# Mutational analysis of a nanobody against a universal stress protein

The target is a universal stress protein from a Peptococcaceae bacterium, possibly a single domain of it. The site comprises an exposed strand edge, a short loop and the adjacent helix.

Target sequence: MFHKILVATDGSENALRAARFALELWRLQPEAKVALIHVYSVTPYTSVPPEAPFLPSLEKFIEEKSRQILDNTAKILQEAGVKVETITAEGEPGRVICDYAKKHGYDHIVIGARGSGLAELLFGSVAEKVVHLASCPVAVVK

Starting nanobody: QVQLVESGGGLVQVGGSLRLSCVVSGSVYSMPHVGWYRQAPGKRREMVADIFESGSKVYAGSVKGRFTISRDNAKKTSYLQMNNVKPEDTGVYYCRLGDDNDYWGQGTQVTVSS

Here is the predicted structure of the unmutated complex.
Amino acid sequence: MFHKILVATDGSENALRAARFALELWRLQPEAKVALIHVYSVTPYTSVPPEAPFLPSLEKFIEEKSRQILDNTAKILQEAGVKVETITAEGEPGRVICDYAKKHGYDHIVIGARGSGLAELLFGSVAEKVVHLASCPVAVVK
Amino acid sequence: QVQLVESGGGLVQVGGSLRLSCVVSGSVYSMPHVGWYRQAPGKRREMVADIFESGSKVYAGSVKGRFTISRDNAKKTSYLQMNNVKPEDTGVYYCRLGDDNDYWGQGTQVTVSS
């Protein structure tokens, strides 16, 4: 069944619905391990002309934002009694989610169909890439 | 055959810093995926950080913002920079190689004292 579940979150409403779906999976098998992963990238930020090199400020901003996203998403699971592990990653989201899941033996990935981008698309670019690259079942949650 | 050797452990004061190294040797063509784990007395071994061959980095939530994983491809070495250490960081730190062959180093002890 589901023994080790990796939930991807960018803090969007779709990601929160993905966490609620993972909660329902956990209720069917409460021995399952549940982890949340949030992937950030400095590359899009560094492509914007910076006013000055603020690498320590950028790291602190990314750390705080990532923590807020993980905390908000984790609350859904924690309030129901799930022990949830939180993970922060740097890289291309679809690739790093799948690499991490494979390396650490996750047997199910849960991800929102779209992020905080355009709602008119059937799948966001991250969800599409995860479905393409994953070596385990993927639940894409709308 | 592949070997991993950790070094850099020791006694460090709360709030202090320490840098661990993991040297990968043997039949490798490029810097492989390296993971760092730790085990406190009486606890299970837990993931701390990963660095993938792509350069992508992953951190456990408990160490993000305090620890930094890096690598030197020429030396086939991964580093774990531990800053602002806390008593809960005490444990034996292990590096782990890559994907299919589950190679581990011998571990290096880190002890955080007040």
């Amino acid at each position: 069944m589901f023994h080790k579940i990796l939930v991807a979150t960018d803090g969007s409403e779709n990601a929160l619905r993905a966490a609620r779906f993972a909660l329902e999976l956990w209720r069917l098998q409460p021995e399952a391990k549940v982890a949340l992963i949030h992937v950030y990238s400095v590359t899009p930020y560094t492509s914007v002309p910076p006013e000055a090199p603020f690498l320590p400020s950028l790291e602190k901003f990314i750390e705080e934002k990532s923590r807020q996203i993980l905390d908000n998403t984790a609350k859904i699971l924690q309030e129901a009694g799930v022990k949830v592990e939180t993970i922060t990653a740097e890289g291309e989201p679809g690739r790093v989610i799948c690499d991490y899941a494979k390396k650490h033996g996750y047997d199910h990935i849960v991800i929102g169909a779209r992020g905080s981008g355009l709602a008119e698309l059937l799948f966001g670019s991250v969800a599409e890439k995860v479905v393409h690259l994953a070596s385990c079942p993927v639940a894409v949650v709308k | 055959q592949v070997q991993l050797v950790e070094s850099g452990g020791g006694l460090v004061q709360v709030g202090g810093s320490l840098r661990l190294s993991c040297v990968v040797s043997g039949s490798v063509y490029s810097m492989p995926h390296v993971g760092w784990y730790r085990q406190a007395p009486g606890k299970r071994r837990e993931m701390v950080a990963d660095i993938f061959e792509s350069g992508s980095k992953v951190y456990a939530g408990s160490v993000k913002g305090r620890f930094t994983i890096s690598r030197d491809n020429a030396k086939k070495t991964s580093y774990l920079q531990m800053n602002n250490v806390k008593p809960e960081d005490t444990g034996v730190y292990y590096c782990r190689l890559g994907d299919d062959n589950d190679y581990w180093g011998q571990g290096t002890q880190v002890t955080v004292s007040s």

Both chains are numbered sequentially, without an antibody numbering scheme. All structures and binding changes here are computed predictions, not observations.

Initially, binder residues K57, Y59 and G61 pair through their backbones with target E90, T88 and T86, while other binder residues cover the target helix from V96 to H104. Every mutation is made in the binder, on the best design so far, called the incumbent.

## 1. S56Y

S56, in CDR2, rests against target V96. With S56Y, the binder is predicted to bind far less avidly. No reliable pose emerges, possibly because a tyrosine ring cannot fit the space that serine occupies.

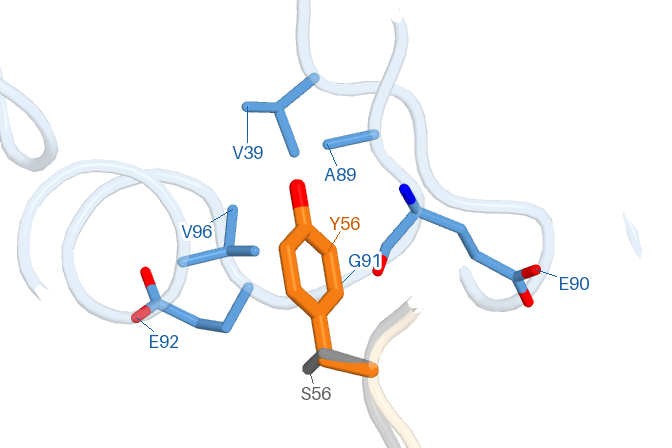
S56Y overlaid on the incumbent's pose near target E90, G91 and V96, with the old side chain gray, the new one orange and target residues blue. The close-ups each come from a single predicted structure, whose polar contacts are dashed; the text counts only contacts that most of the models share.

## 2. S56T/D99Y

Threonine replaces the serine beside target V96, and tyrosine replaces CDR3 residue D99, which grazes target K103. We would expect binding to be far weaker than the incumbent's. The placement is uncertain. Position 56 may tolerate little extra bulk, but the two mutations cannot be separated.

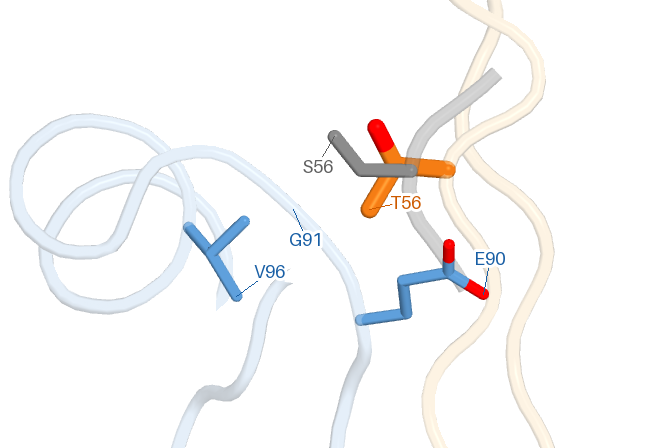
S56T with target E90, G91 and V96.

## 3. K57T

K57, in CDR2, forms a backbone hydrogen bond with target E90. In silico, K57T looks like a large downgrade. The model finds no dependable pose. Threonine could in principle make the same backbone bond, so that contact does not explain the result.

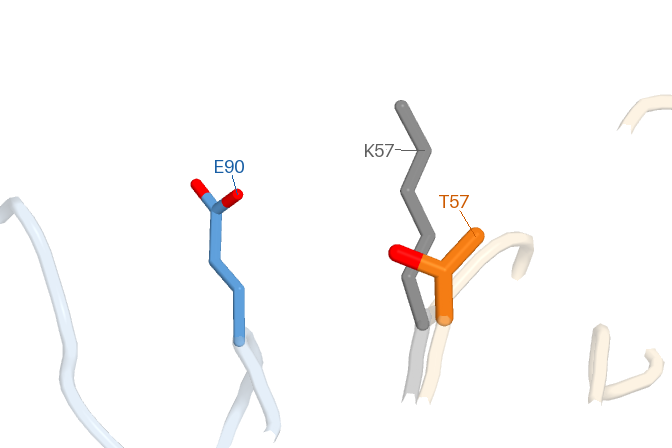
K57T beside target E90.

## 4. L97R/D99F

Binder residues L97 and D99, both in CDR3, only brush target K103. Adding L97R/D99F is expected to make binding much weaker. The complex is no longer modelled with confidence. Trading an acid for a ring while adding arginine makes the loop more positive, which may be unfavorable near a target lysine, though neither mutation is tested alone.

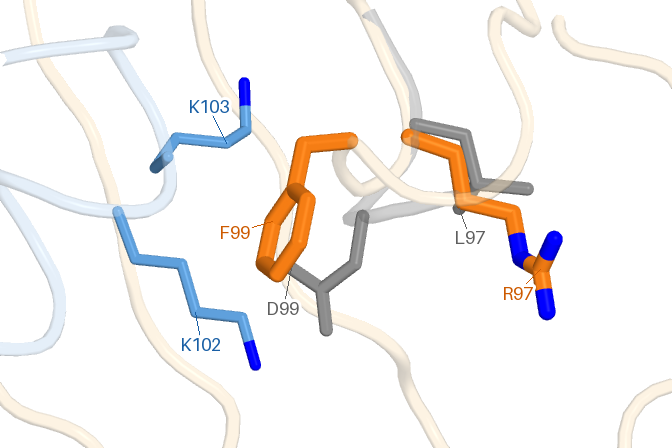
L97R/D99F near target K102 and K103.

## 5. V58L

V58, in CDR2, lies against target A89 and Y100, where strand meets helix. When it becomes leucine, predicted binding drops sharply. No convincing pose remains. The longer side chain plausibly crowds this junction and prevents the neighboring backbones from pairing.

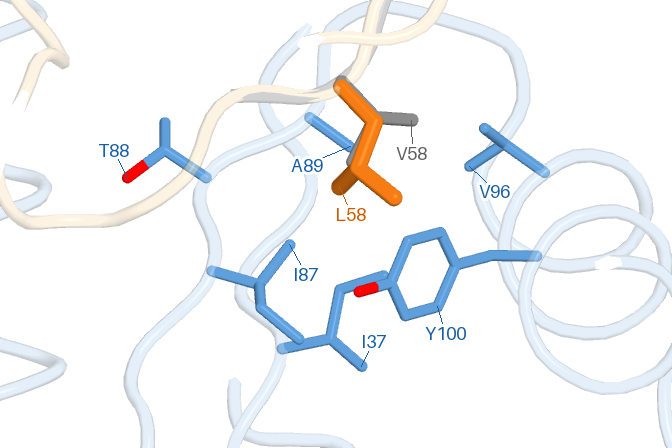
V58L overlaid on the incumbent's pose near target I87, A89 and Y100.

## 6. F52K

F52, in CDR2, covers target D99 and Y100. With F52K, the binder is predicted to hold the target far more loosely. Lysine could in principle pair with target D99, but no settled pose appears, suggesting that a flexible, charged chain cannot replace the flat hydrophobic ring.

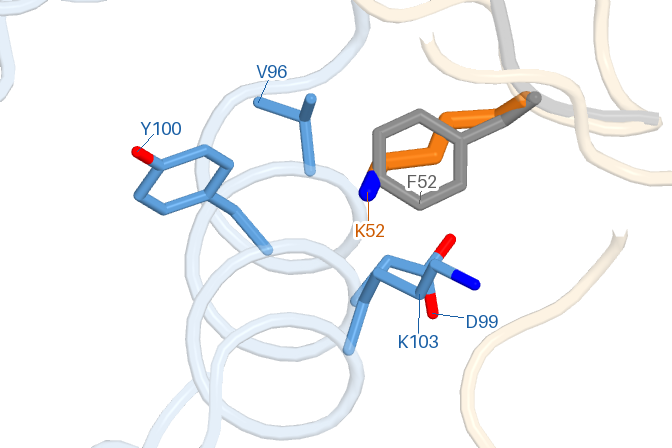
F52K overlaid on the incumbent's pose beside target V96, D99, Y100 and K103.

## 7. F52N

Asparagine now replaces the phenylalanine lying on target D99 and Y100. For this variant, we would expect much weaker binding than for the incumbent. Its position on the target is unresolved, and a short polar amide probably covers too little of the helix.

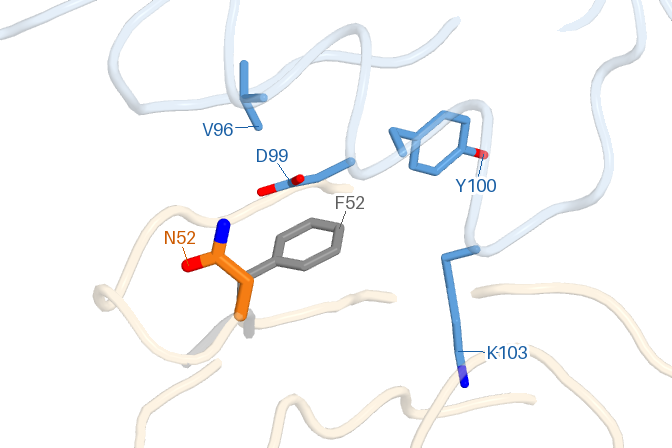
F52N overlaid on the incumbent's pose beside target V96, D99, Y100 and K103.

## 8. Y59T

Y59, in CDR2, hydrogen-bonds backbone to backbone with target T88. Computationally, Y59T looks like a downgrade. That bond survives, but binder Y37 loses its hydrogen bond to target H104, and binder K64 loses its hydrogen bond and packing with target Y40. The tyrosine ring may therefore help position other interface residues.

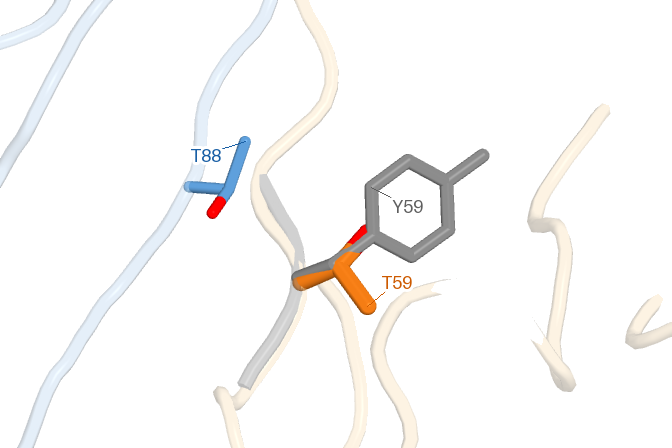
Y59T beside target T88.

## 9. F52H

This design substitutes histidine for the phenylalanine against target D99 and Y100. The mutation is expected to weaken binding greatly. Again, there is no trustworthy pose. Histidine is aromatic but smaller and more polar, so a ring alone appears insufficient.

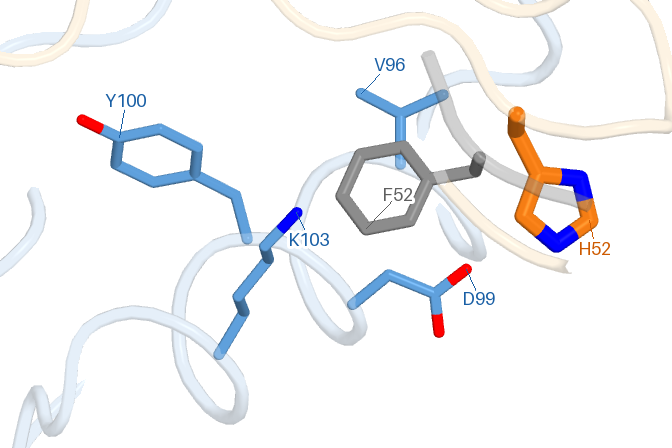
F52H with target V96, D99, Y100 and K103.

## 10. V58A

Alanine replaces the valine that touches target A89 and Y100. With this change, predicted binding goes up, and V58A becomes the incumbent. A58 keeps both contacts. Binder R96 gains a hydrogen bond to the backbone of target K103, while binder K64 stops packing against target Y40. Taken with V58L, this suggests a tight junction in which a small side chain lets the binder settle.

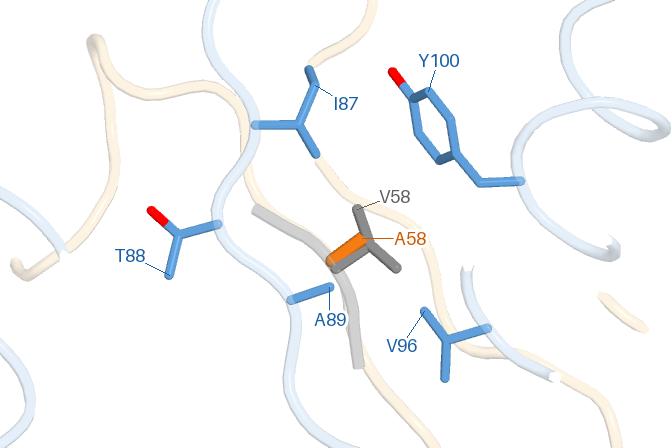
V58A among target I87, T88, A89, V96 and Y100.

## 11. P32S

P32, in CDR1, has no persistent contact with the target. With P32S, the binder is predicted to bind about as before, so proline is retained. Serine also stays clear of the target, and any added loop flexibility seems to matter little.

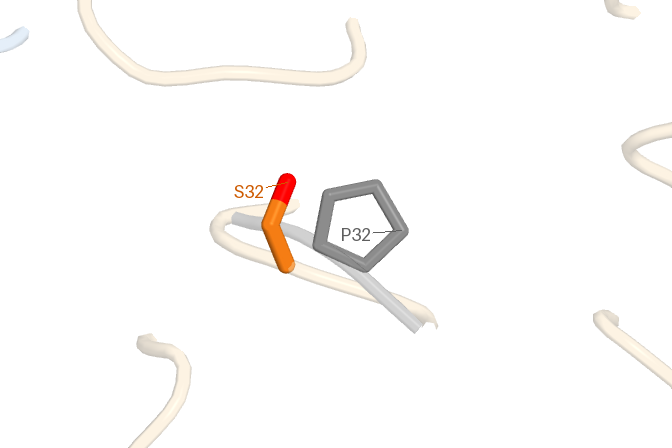
P32S, with no target residue close enough to show.

## 12. D100H

Binder D100, in CDR3, makes no lasting target contact. We would expect D100H to bind on par with the incumbent, which stays in place. Histidine forms no stable contact either, consistent with a peripheral position. Binder K64 regains its packing against target Y40 without evident benefit.

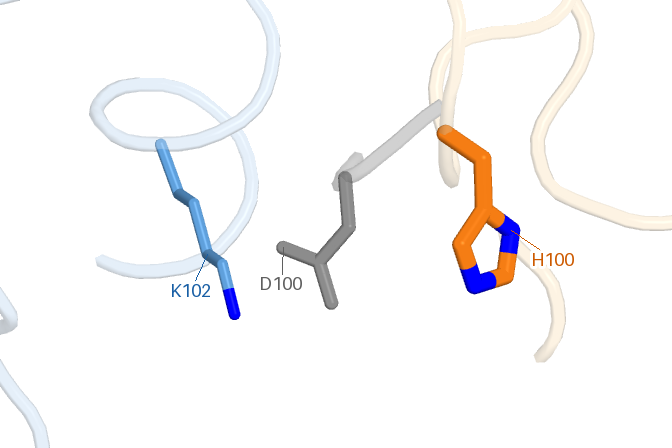
D100H near target K102.

## 13. R96E

R96, in CDR3, hydrogen-bonds to the backbone of target K103 but also places its positive charge near that lysine's. In silico, R96E looks like an upgrade, and it joins V58A in the incumbent.

E96 forms a salt bridge with target K103, and turning repulsion into attraction is the likely benefit. The interface also shifts: binder F52 and S56 gain packing against target V96, while binder M47 and A58 lose it against target Y100 and A89, respectively. The hydrogen bond from binder Y37 to target H104 disappears.

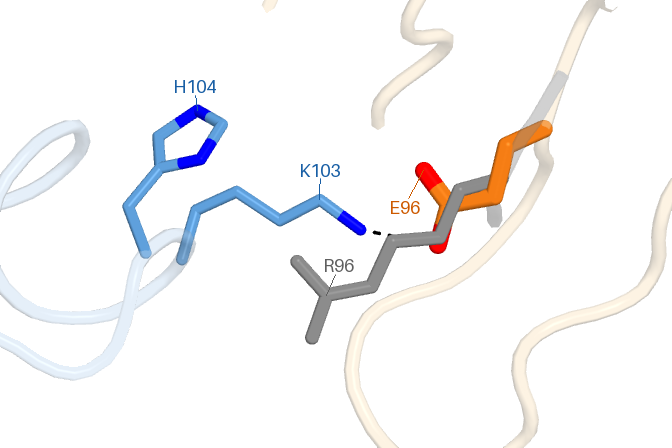
R96E with target K103 and H104.

## 14. F52Q

In the incumbent, F52 now spans target V96, D99, Y100 and K103. Introducing glutamine here is expected to make binding far weaker. The model cannot place this variant reliably. As with the other polar replacements, the loss of a broad hydrophobic face is the probable cause.

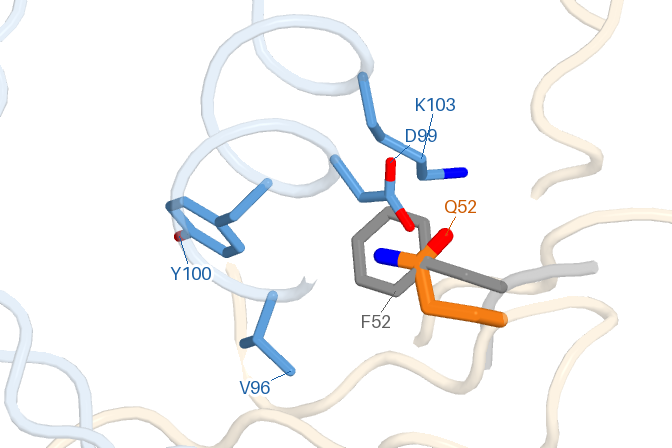
F52Q with target V96, D99, Y100 and K103.

## 15. F52V/A58P

Valine replaces the phenylalanine spanning the target helix, and proline replaces the alanine touching target Y100. When both are made, computed binding falls steeply.

V52 keeps target D99 and Y100 but misses V96 and K103, while P58 touches target A89 and Y100. Binder K57 loses its backbone bond to target E90, and binder M47 moves from target H104 to I87. New hydrogen bonds from binder V34 and Y37, to target K103 and H104 respectively, do not appear to compensate. Valine may be too small, proline may distort the paired strand, or both.

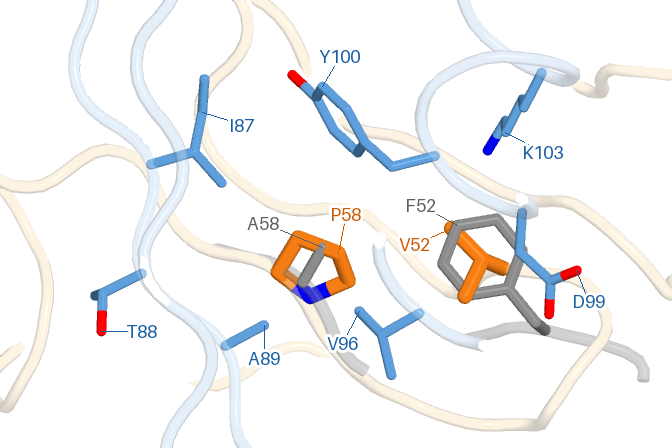
F52V/A58P with target A89, V96, D99, Y100 and K103.

## 16. H33I/S54N

H33, in CDR1, rests on target K103, and S54, in CDR2, lightly touches target R95 and D99. With H33I/S54N, the binder is predicted to bind more avidly, and both mutations are carried forward.

I33 keeps the contact with target K103, while N54 only grazes target R95. Binder D50 gains packing and a salt bridge with target K103. Isoleucine may suit the lysine's aliphatic stem and help orient its charged tip, but neither mutation can be credited individually.

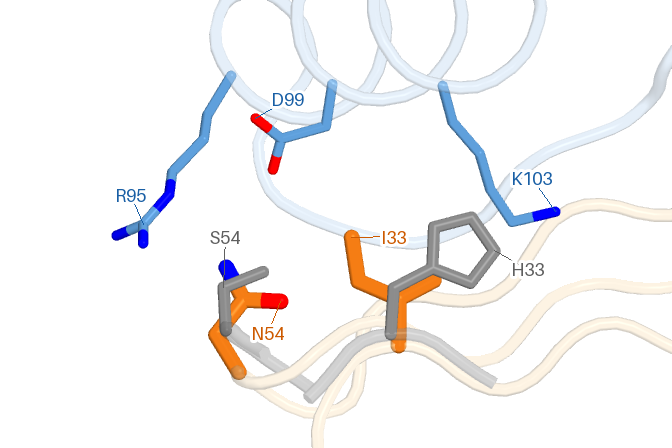
H33I/S54N with target R95, D99 and K103.

## 17. V28I

V28, in CDR1, makes no consistent contact with the target. Adding V28I is expected to leave binding essentially unchanged, and the mutation is not kept. Isoleucine likewise remains outside the interface, which probably explains the lack of effect.

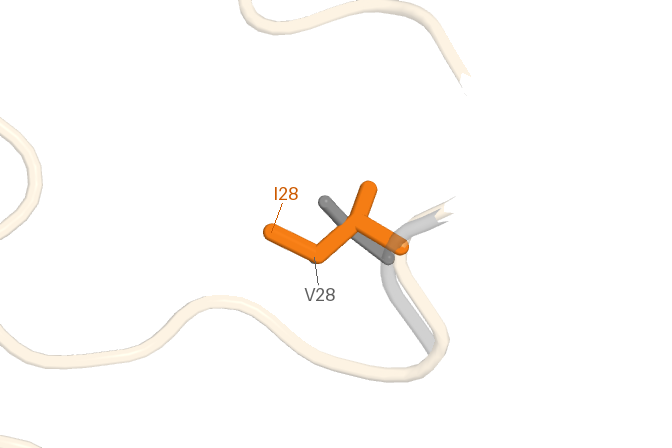
V28I, with no target residue within drawing range.

## The best design

The best design, from step 16, carries H33I/S54N/V58A/R96E. It is predicted to bind far better than the starting nanobody, with a confidently modelled interface.

Final sequence: QVQLVESGGGLVQVGGSLRLSCVVSGSVYSMPIVGWYRQAPGKRREMVADIFENGSKAYAGSVKGRFTISRDNAKKTSYLQMNNVKPEDTGVYYCELGDDNDYWGQGTQVTVSS

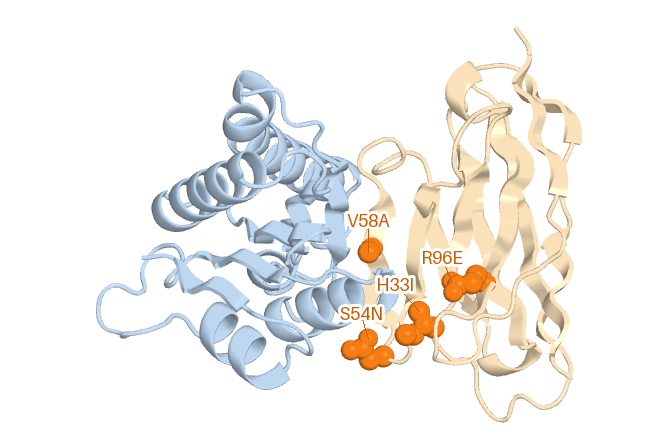
The final complex, with the target pale blue, the binder pale orange and the mutated side chains as orange spheres.

## What the predictions favor

Along the target strand, the predictions favor backbone pairing of binder K57, Y59 and G61 with target E90, T88 and T86, flanked by binder K64 against target Y40. Side chains matter even here, since threonine at binder position 57 or 59 lowers predicted binding. Binder position 58, facing target Y100, does best with a small alanine, and position 56, facing target V96, with the original serine.

On the helix, binder position 52 favors a large hydrophobic ring, with phenylalanine outperforming every replacement tried. Target K103 is best met by acidic partners, binder D50 and E96, alongside packing from binder I33 and a hydrogen bond from binder Y37. Target H104 is held by packing from binder Y37 and M47 and a hydrogen bond from binder D50.

The substitutions tried at binder positions 28, 32 and 100 offer no predicted gain. The features to avoid are added bulk at binder positions 56 and 58, polar or charged replacements for binder F52, and positive charge facing target K103.